The target is a transglutaminase superfamily protein from Natrialbaceae.

Target sequence: MPTRRQYLTALAGGLAVGTIARADDIRRYKNRSSLRFLTAPEQFVQPEKTKHTPNLRYFIRRFTQRTDPAYGLYDVVTDVETVQRTKEGDCADLANFVASWLLYRRDTDVQLLVLRPTAEIAQAHVAVINEDHVYDATGHYRSVDQYVDYFSMKPVARTTIRQTG

Starting minibinder sequence: SERERLIGQVRRIFREELDAEPLGGTFSPAALLERVEREVPLSKEKLGALRHLTFSNFGAPDREVPIDDKEAIRRKFDRVVLAAL

Co-folded model of the target and the binder:
Amino acid sequence: MPTRRQYLTALAGGLAVGTIARADDIRRYKNRSSLRFLTAPEQFVQPEKTKHTPNLRYFIRRFTQRTDPAYGLYDVVTDVETVQRTKEGDCADLANFVASWLLYRRDTDVQLLVLRPTAEIAQAHVAVINEDHVYDATGHYRSVDQYVDYFSMKPVARTTIRQTG
Amino acid sequence: SERERLIGQVRRIFREELDAEPLGGTFSPAALLERVEREVPLSKEKLGALRHLTFSNFGAPDREVPIDDKEAIRRKFDRVVLAAL
């Protein structure tokens, strides 16, 4: 649990200089695939790999989130093609797939929304935003405010996926 | 502890709801969570987390979940409750 709280703190606001600043600790946080996904998602999205999934809502409905003793950010983000085939993963795996799907098909901004479910749980959750709509394993919501209120989560970061070419 | 007591109450409700249905039937995660909201004094934040993790793991709120293996479903919900509360 302390490792995941440190992980969440790094995602939400970066590392505190001088309190945990051993080089090994910083490298572990910076080199974790999930942390890179949340901070530089453009390096992970593969829009063209989603071409064989015509219906996003149907895909999400069939997606199986892996059971996780902590709110589900693993160290590794599964590639989009594997997620499309297996229909299984954690919230980051689904977010990468959904973001890729939207980027392939839409001309509007796609963002990651990072949330904290409760103050007592040292976990993070990630969902995808497009035109104020929210997507995650629970479905599709037409409003960020509705989603946040219904699940009583605290938004901690919002990152636009930048594709310059 | 209070956490252990709340976990026990939520697990009891789930076991009652699951046990009331036959193998091959379905259960409604939304109906389950409505009952938990009525009967268990969870904070708003813990209820929200429980809702989110339940729907993430069992499917969208308006779906009926098939009961093809009660023990597997029970184990999955136990992990959800422990993570949420």

All structures and binding outcomes described here are computed predictions, not measurements.

The R51V/A83I variant ranks worse than the starting design, which remains the reference. In binder helix 3, Arg51 hydrogen-bonds to the backbone of target Tyr150 and lies against Tyr150 and Phe151, whereas Val51 makes no lasting contact. Position 83, in helix 4, only grazes the target with either residue. The binder shifts, and its Glu45 and Phe55 lose target Thr118 and Phe151, respectively. Loss of the arginine is the likelier cause, though the changes are not separated.

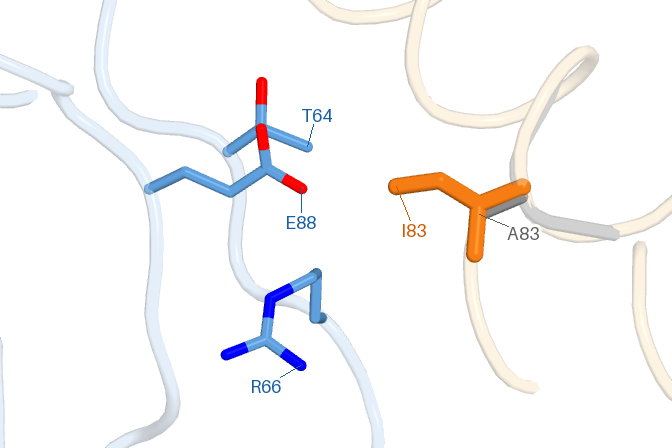
A83I near target Thr64, Arg66 and Glu88, with the old binder superposed on the new pose; the old side chain is gray, the new one orange and target residues blue. Each close-up shows one of several predicted models, with close polar atoms joined by dashes; a bond that most other predictions lack is treated as absent in the text.

L82E leaves the ranking essentially unchanged and is not kept. Neither residue at this helix 4 position engages the target steadily. Binder Glu45 loses its contact with target Thr118, apparently at little cost.

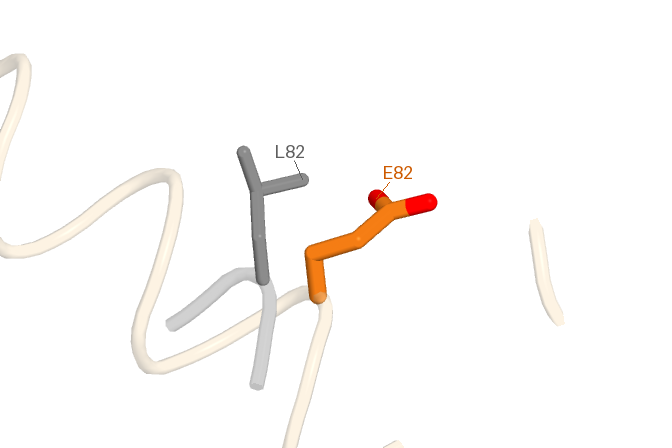
L82E, with no target residue near enough to be drawn.

With A60P, the binder is predicted to bind more tightly, and this variant becomes the reference. Ala60, in the loop after helix 3, only brushes target Thr138, while Pro60 rests against both Thr138 and target Arg61. The ring adds nonpolar surface and may also stiffen the loop. The Glu45 contact again disappears.

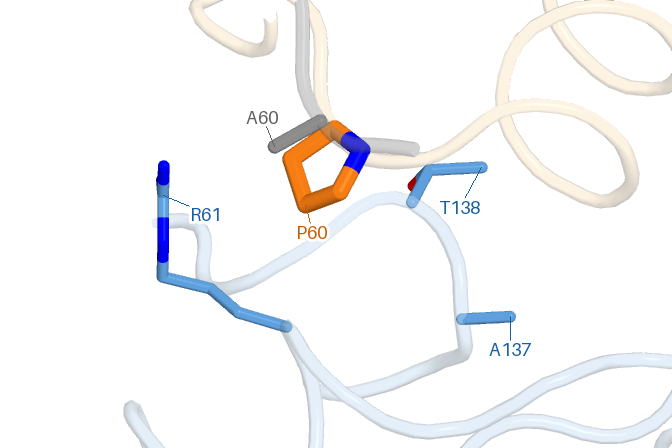
A60P beside target Arg61, Ala137 and Thr138.

A49I/R51W ranks far worse and is discarded. Binder Ala49 lightly touches target Tyr71 and Phe151, but Ile49 has no stable partner. The binder adopts a different pose, in which Trp51 meets target Pro2 and Gln6, having left Tyr150 and Phe151. Added bulk in helix 3 or loss of the arginine's hydrogen bond could be responsible.

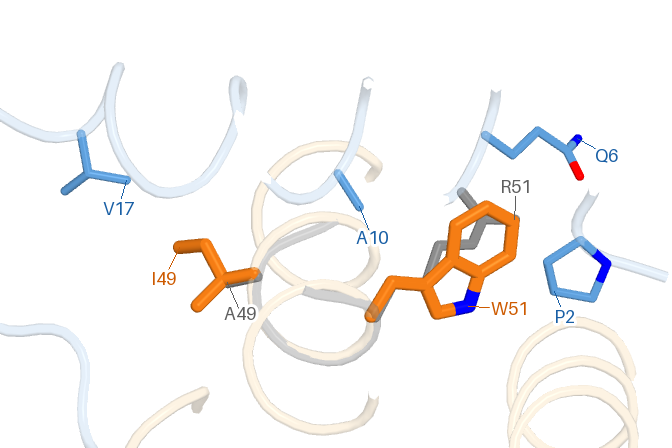
A49I/R51W with target Pro2, Gln6, Ala10 and Val17, the old binder superposed on the new pose.

H52V/F55H also ranks far worse than the reference, and no reliable binding arrangement emerges. Binder His52 hydrogen-bonds to target Tyr71, His125, Asp136 and Tyr147 and sits against Tyr71, His125, Thr138, Phe151 and Met153. One helical turn away, Phe55 covers target Thr138, Tyr150 and Phe151. Shrinking one residue and making the other more polar probably undermines the center of the interface, although their shares are unknown.

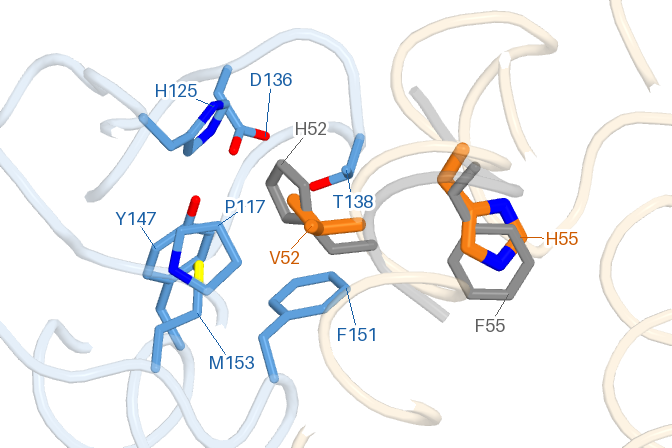
H52V/F55H among target His125, Asp136, Thr138, Tyr147, Phe151 and Met153.

For K44L/R63H, predicted binding is much weaker, and neither change is retained. Binder Lys44, in helix 3, forms a backbone hydrogen bond with target Ser152, while Leu44 holds no steady contact. In the binder loop, Arg63 just reaches target Arg61, whereas His63 packs against and hydrogen-bonds to target Tyr150. These new contacts belong to a different pose and evidently do not compensate for the one abandoned.

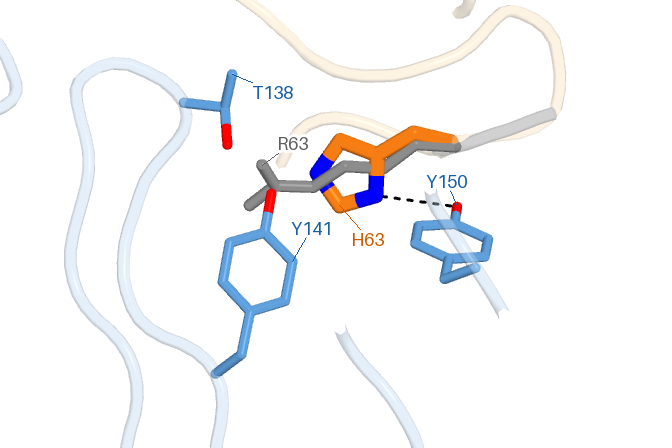
R63H near target Thr138, Tyr141 and Tyr150, with the old binder superposed on the new pose.

H52L ranks worse, so the reference stands. Leucine still meets target His125, Phe151 and Met153, but gives up the histidine's hydrogen bonds and its packing with Tyr71 and Thr138. Binder Leu53 also loses Tyr71, while Lys44 gains packing with target Ser152. A branched aliphatic side chain seems to suit this pocket less well than the flat, polar ring.

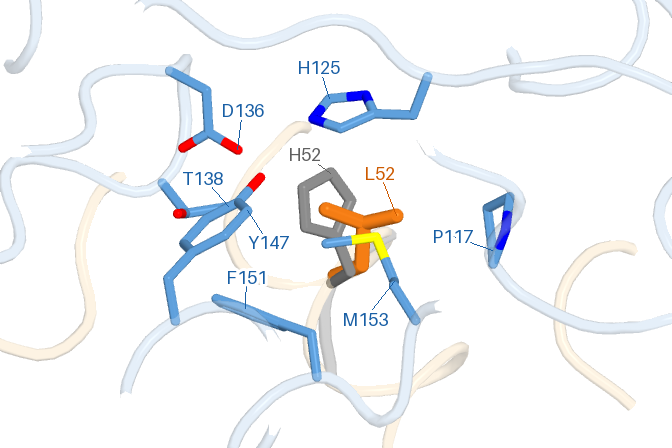
H52L among target His125, Asp136, Thr138, Tyr147, Phe151 and Met153.

The S56T/P61R variant ranks better and becomes the reference. In helix 3, Thr56 settles against target Gln65, which serine only skimmed. In the loop, Pro61 had marginal contact with target Thr138 and Tyr141. Binder Arg61 instead lies against Tyr141 and Tyr150 and forms a backbone-to-backbone hydrogen bond with Thr138. Unlike proline, arginine offers a backbone NH and a long side chain suited to aromatic faces. Either change, or both, may supply the gain.

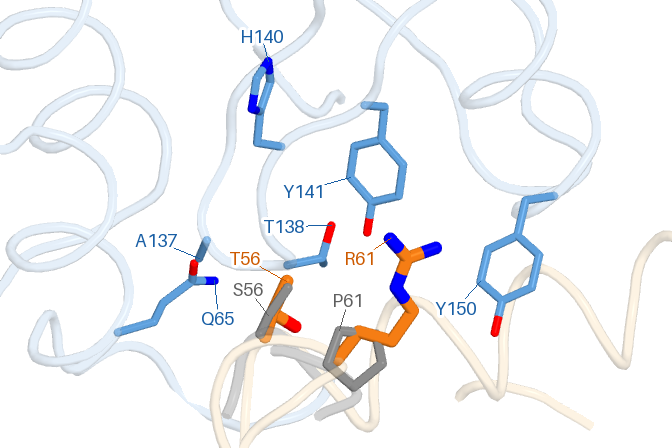
S56T/P61R with target Gln65, Thr138, Tyr141 and Tyr150.

P60N weakens predicted binding and is not adopted. Asparagine touches target Arg61 and Thr138 just as proline does, so the local contacts do not explain the decline. Farther away, binder Arg79 and Val80 lose target Pro69. Proline's advantage over both alanine and asparagine would be consistent with a benefit from loop rigidity.

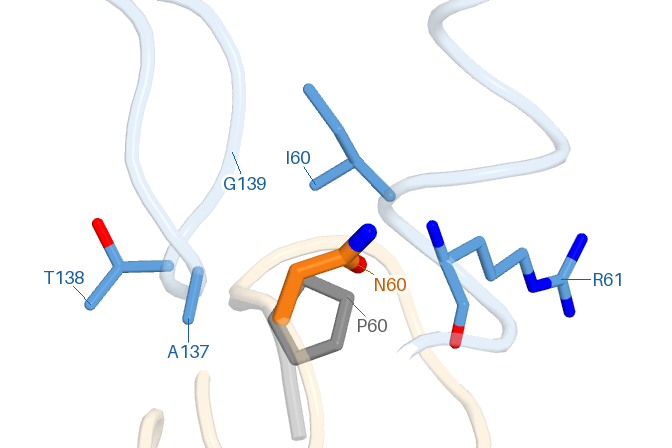
P60N beside target Ile60, Arg61, Thr138 and Gly139.

R79P/A83I ranks about level with the reference, which is retained. Binder Pro79 gives up the arginine's contact with target Pro69, as does the neighboring Val80. Ile83 trades the alanine's packing against target Ala70 for a glancing contact with Ile121. These helix 4 contacts therefore appear to contribute little.

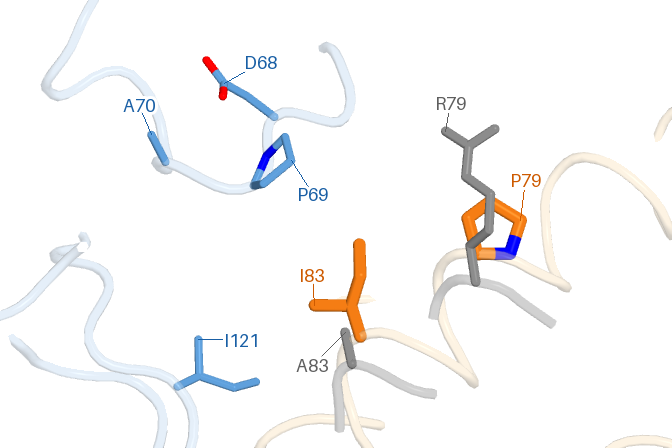
R79P/A83I near target Asp68, Pro69, Ala70 and Ile121.

H52F is predicted to bind more tightly and is carried forward as the reference. Phenylalanine keeps the histidine's packing with target His125, Thr138, Phe151 and Met153, while forfeiting hydrogen bonds to His125, Asp136 and Tyr147. Binder Arg79, Val80 and Ala83 also lose their contacts with target Pro69 and Ala70. Together with the leucine result, this suggests that a large, flat ring filling the pocket matters more than hydrogen bonding.

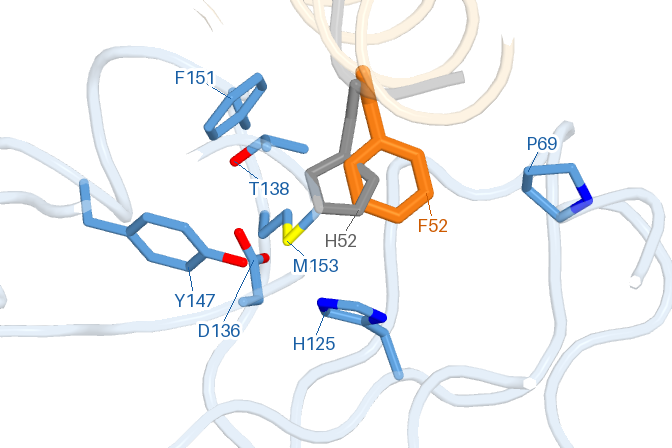
H52F among target His125, Asp136, Thr138, Tyr147, Phe151 and Met153.

G48L ranks far worse and is dropped. Binder Gly48, in helix 3, lies just within reach of target Tyr150, Phe151 and Ser152, and leucine packs against the latter two. However, binder Lys44 loses its hydrogen bond with Ser152, Phe52 loses Thr138 and Thr56 loses Gln65. New contacts from binder Phe52, Pro60 and Arg63 to target Ile121, Gly139 and Arg61, respectively, do not make up the deficit. The side chain probably wedges the helix out of its close fit.

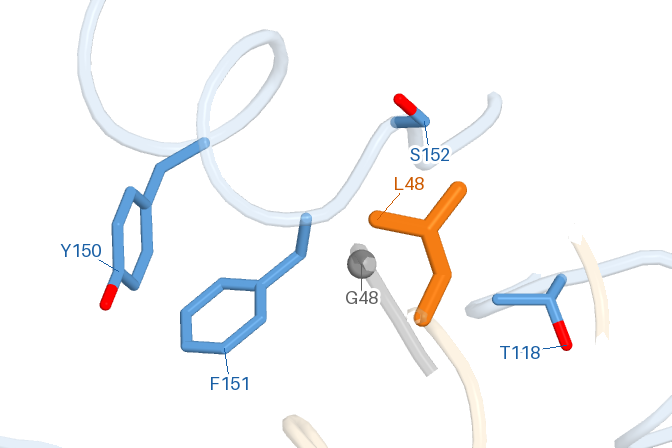
G48L beside target Thr118, Tyr150, Phe151 and Ser152.

With F52N, predicted binding is much weaker than for the reference. Asparagine retains only target Phe151, losing His125, Thr138 and Met153, and binder Leu53 parts from target Pro69. The small polar side chain presumably underfills the pocket, and it restores none of the hydrogen bonds that histidine made. Phe52 stays.

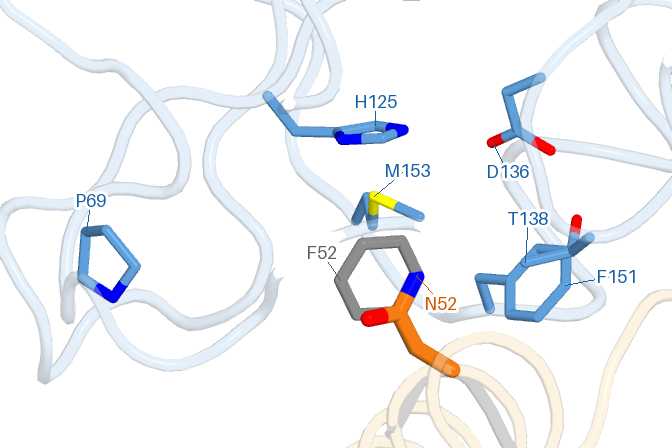
F52N among target His125, Asp136, Thr138, Phe151 and Met153.

L53M makes no appreciable difference to the ranking, and leucine is kept. Both helix 3 residues rest against target Pro69, and the longer methionine also reaches Ile121. The extra contact brings no evident benefit, suggesting a tolerant edge of the interface.

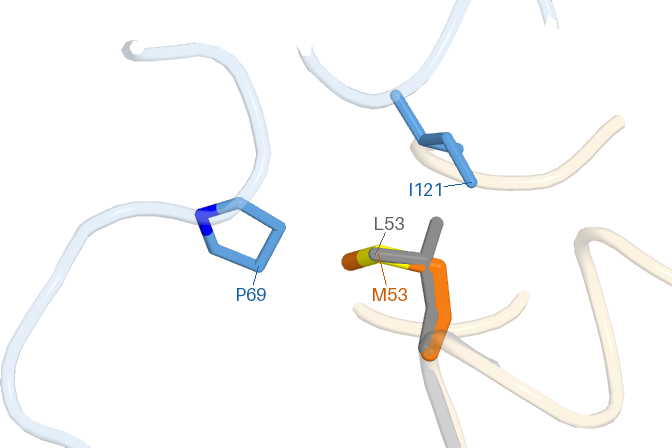
L53M beside target Pro69 and Ile121.

R51I/D62Q ranks far worse, with no dependable pose, and is set aside. It replaces both binder Arg51, which engages target Tyr150 and Phe151, and the loop residue Asp62, which lies against target Arg61. Isoleucine cannot hydrogen-bond through its side chain, and glutamine removes a negative charge beside that target arginine. Every variant lacking Arg51 ranks worse, which points to its importance, but each also carries a second change.

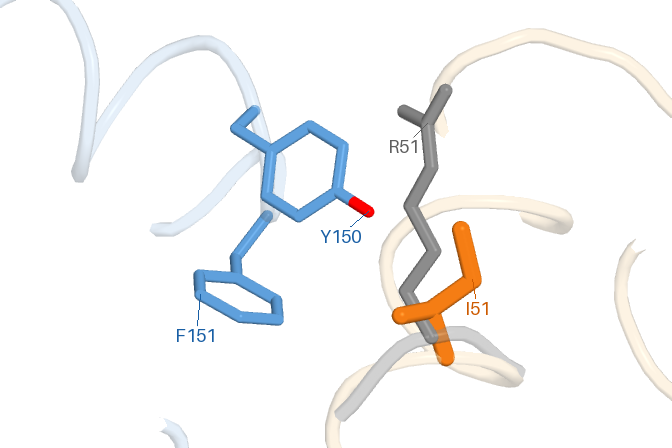
R51I beside target Tyr150 and Phe151.

The best design combines H52F/S56T/A60P/P61R. It ranks far better than the starting design, and its interface is predicted with confidence.

Final sequence: SERERLIGQVRRIFREELDAEPLGGTFSPAALLERVEREVPLSKEKLGALRFLTFTNFGPRDREVPIDDKEAIRRKFDRVVLAAL

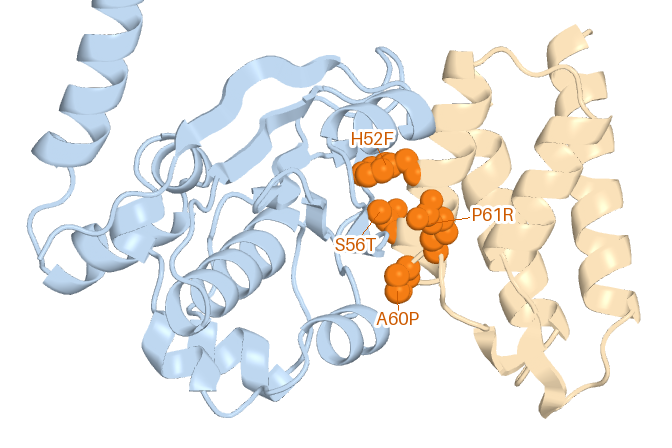
The final complex, with the target pale blue, the binder pale orange and side chains that differ from the start shown as orange spheres.

The predictions favor an interface carried by binder helix 3 and the following loop. Position 52 prefers a large aromatic ring against target His125, Thr138, Phe151 and Met153, with phenylalanine ahead of histidine, and both leucine and asparagine unfavorable. Glycine at 48 appears to allow close approach, alongside the backbone hydrogen bond from binder Lys44 to target Ser152. Binder Arg51 and Phe55 are best left in place against target Tyr150 and Phe151, though neither is tested alone.

In the loop, the predictions favor proline at 60 against target Ile60, Arg61 and Thr138. They also favor binder Thr56 and Arg61 as a pair, the former meeting target Gln65 and the latter Thr138, Tyr141 and Tyr150. Position 53 accepts leucine or methionine, and the helix 4 changes offer no gain. The main things to avoid are bulk at 48, small or aliphatic side chains at 52 and, less certainly, hydrophobic replacements for Arg51.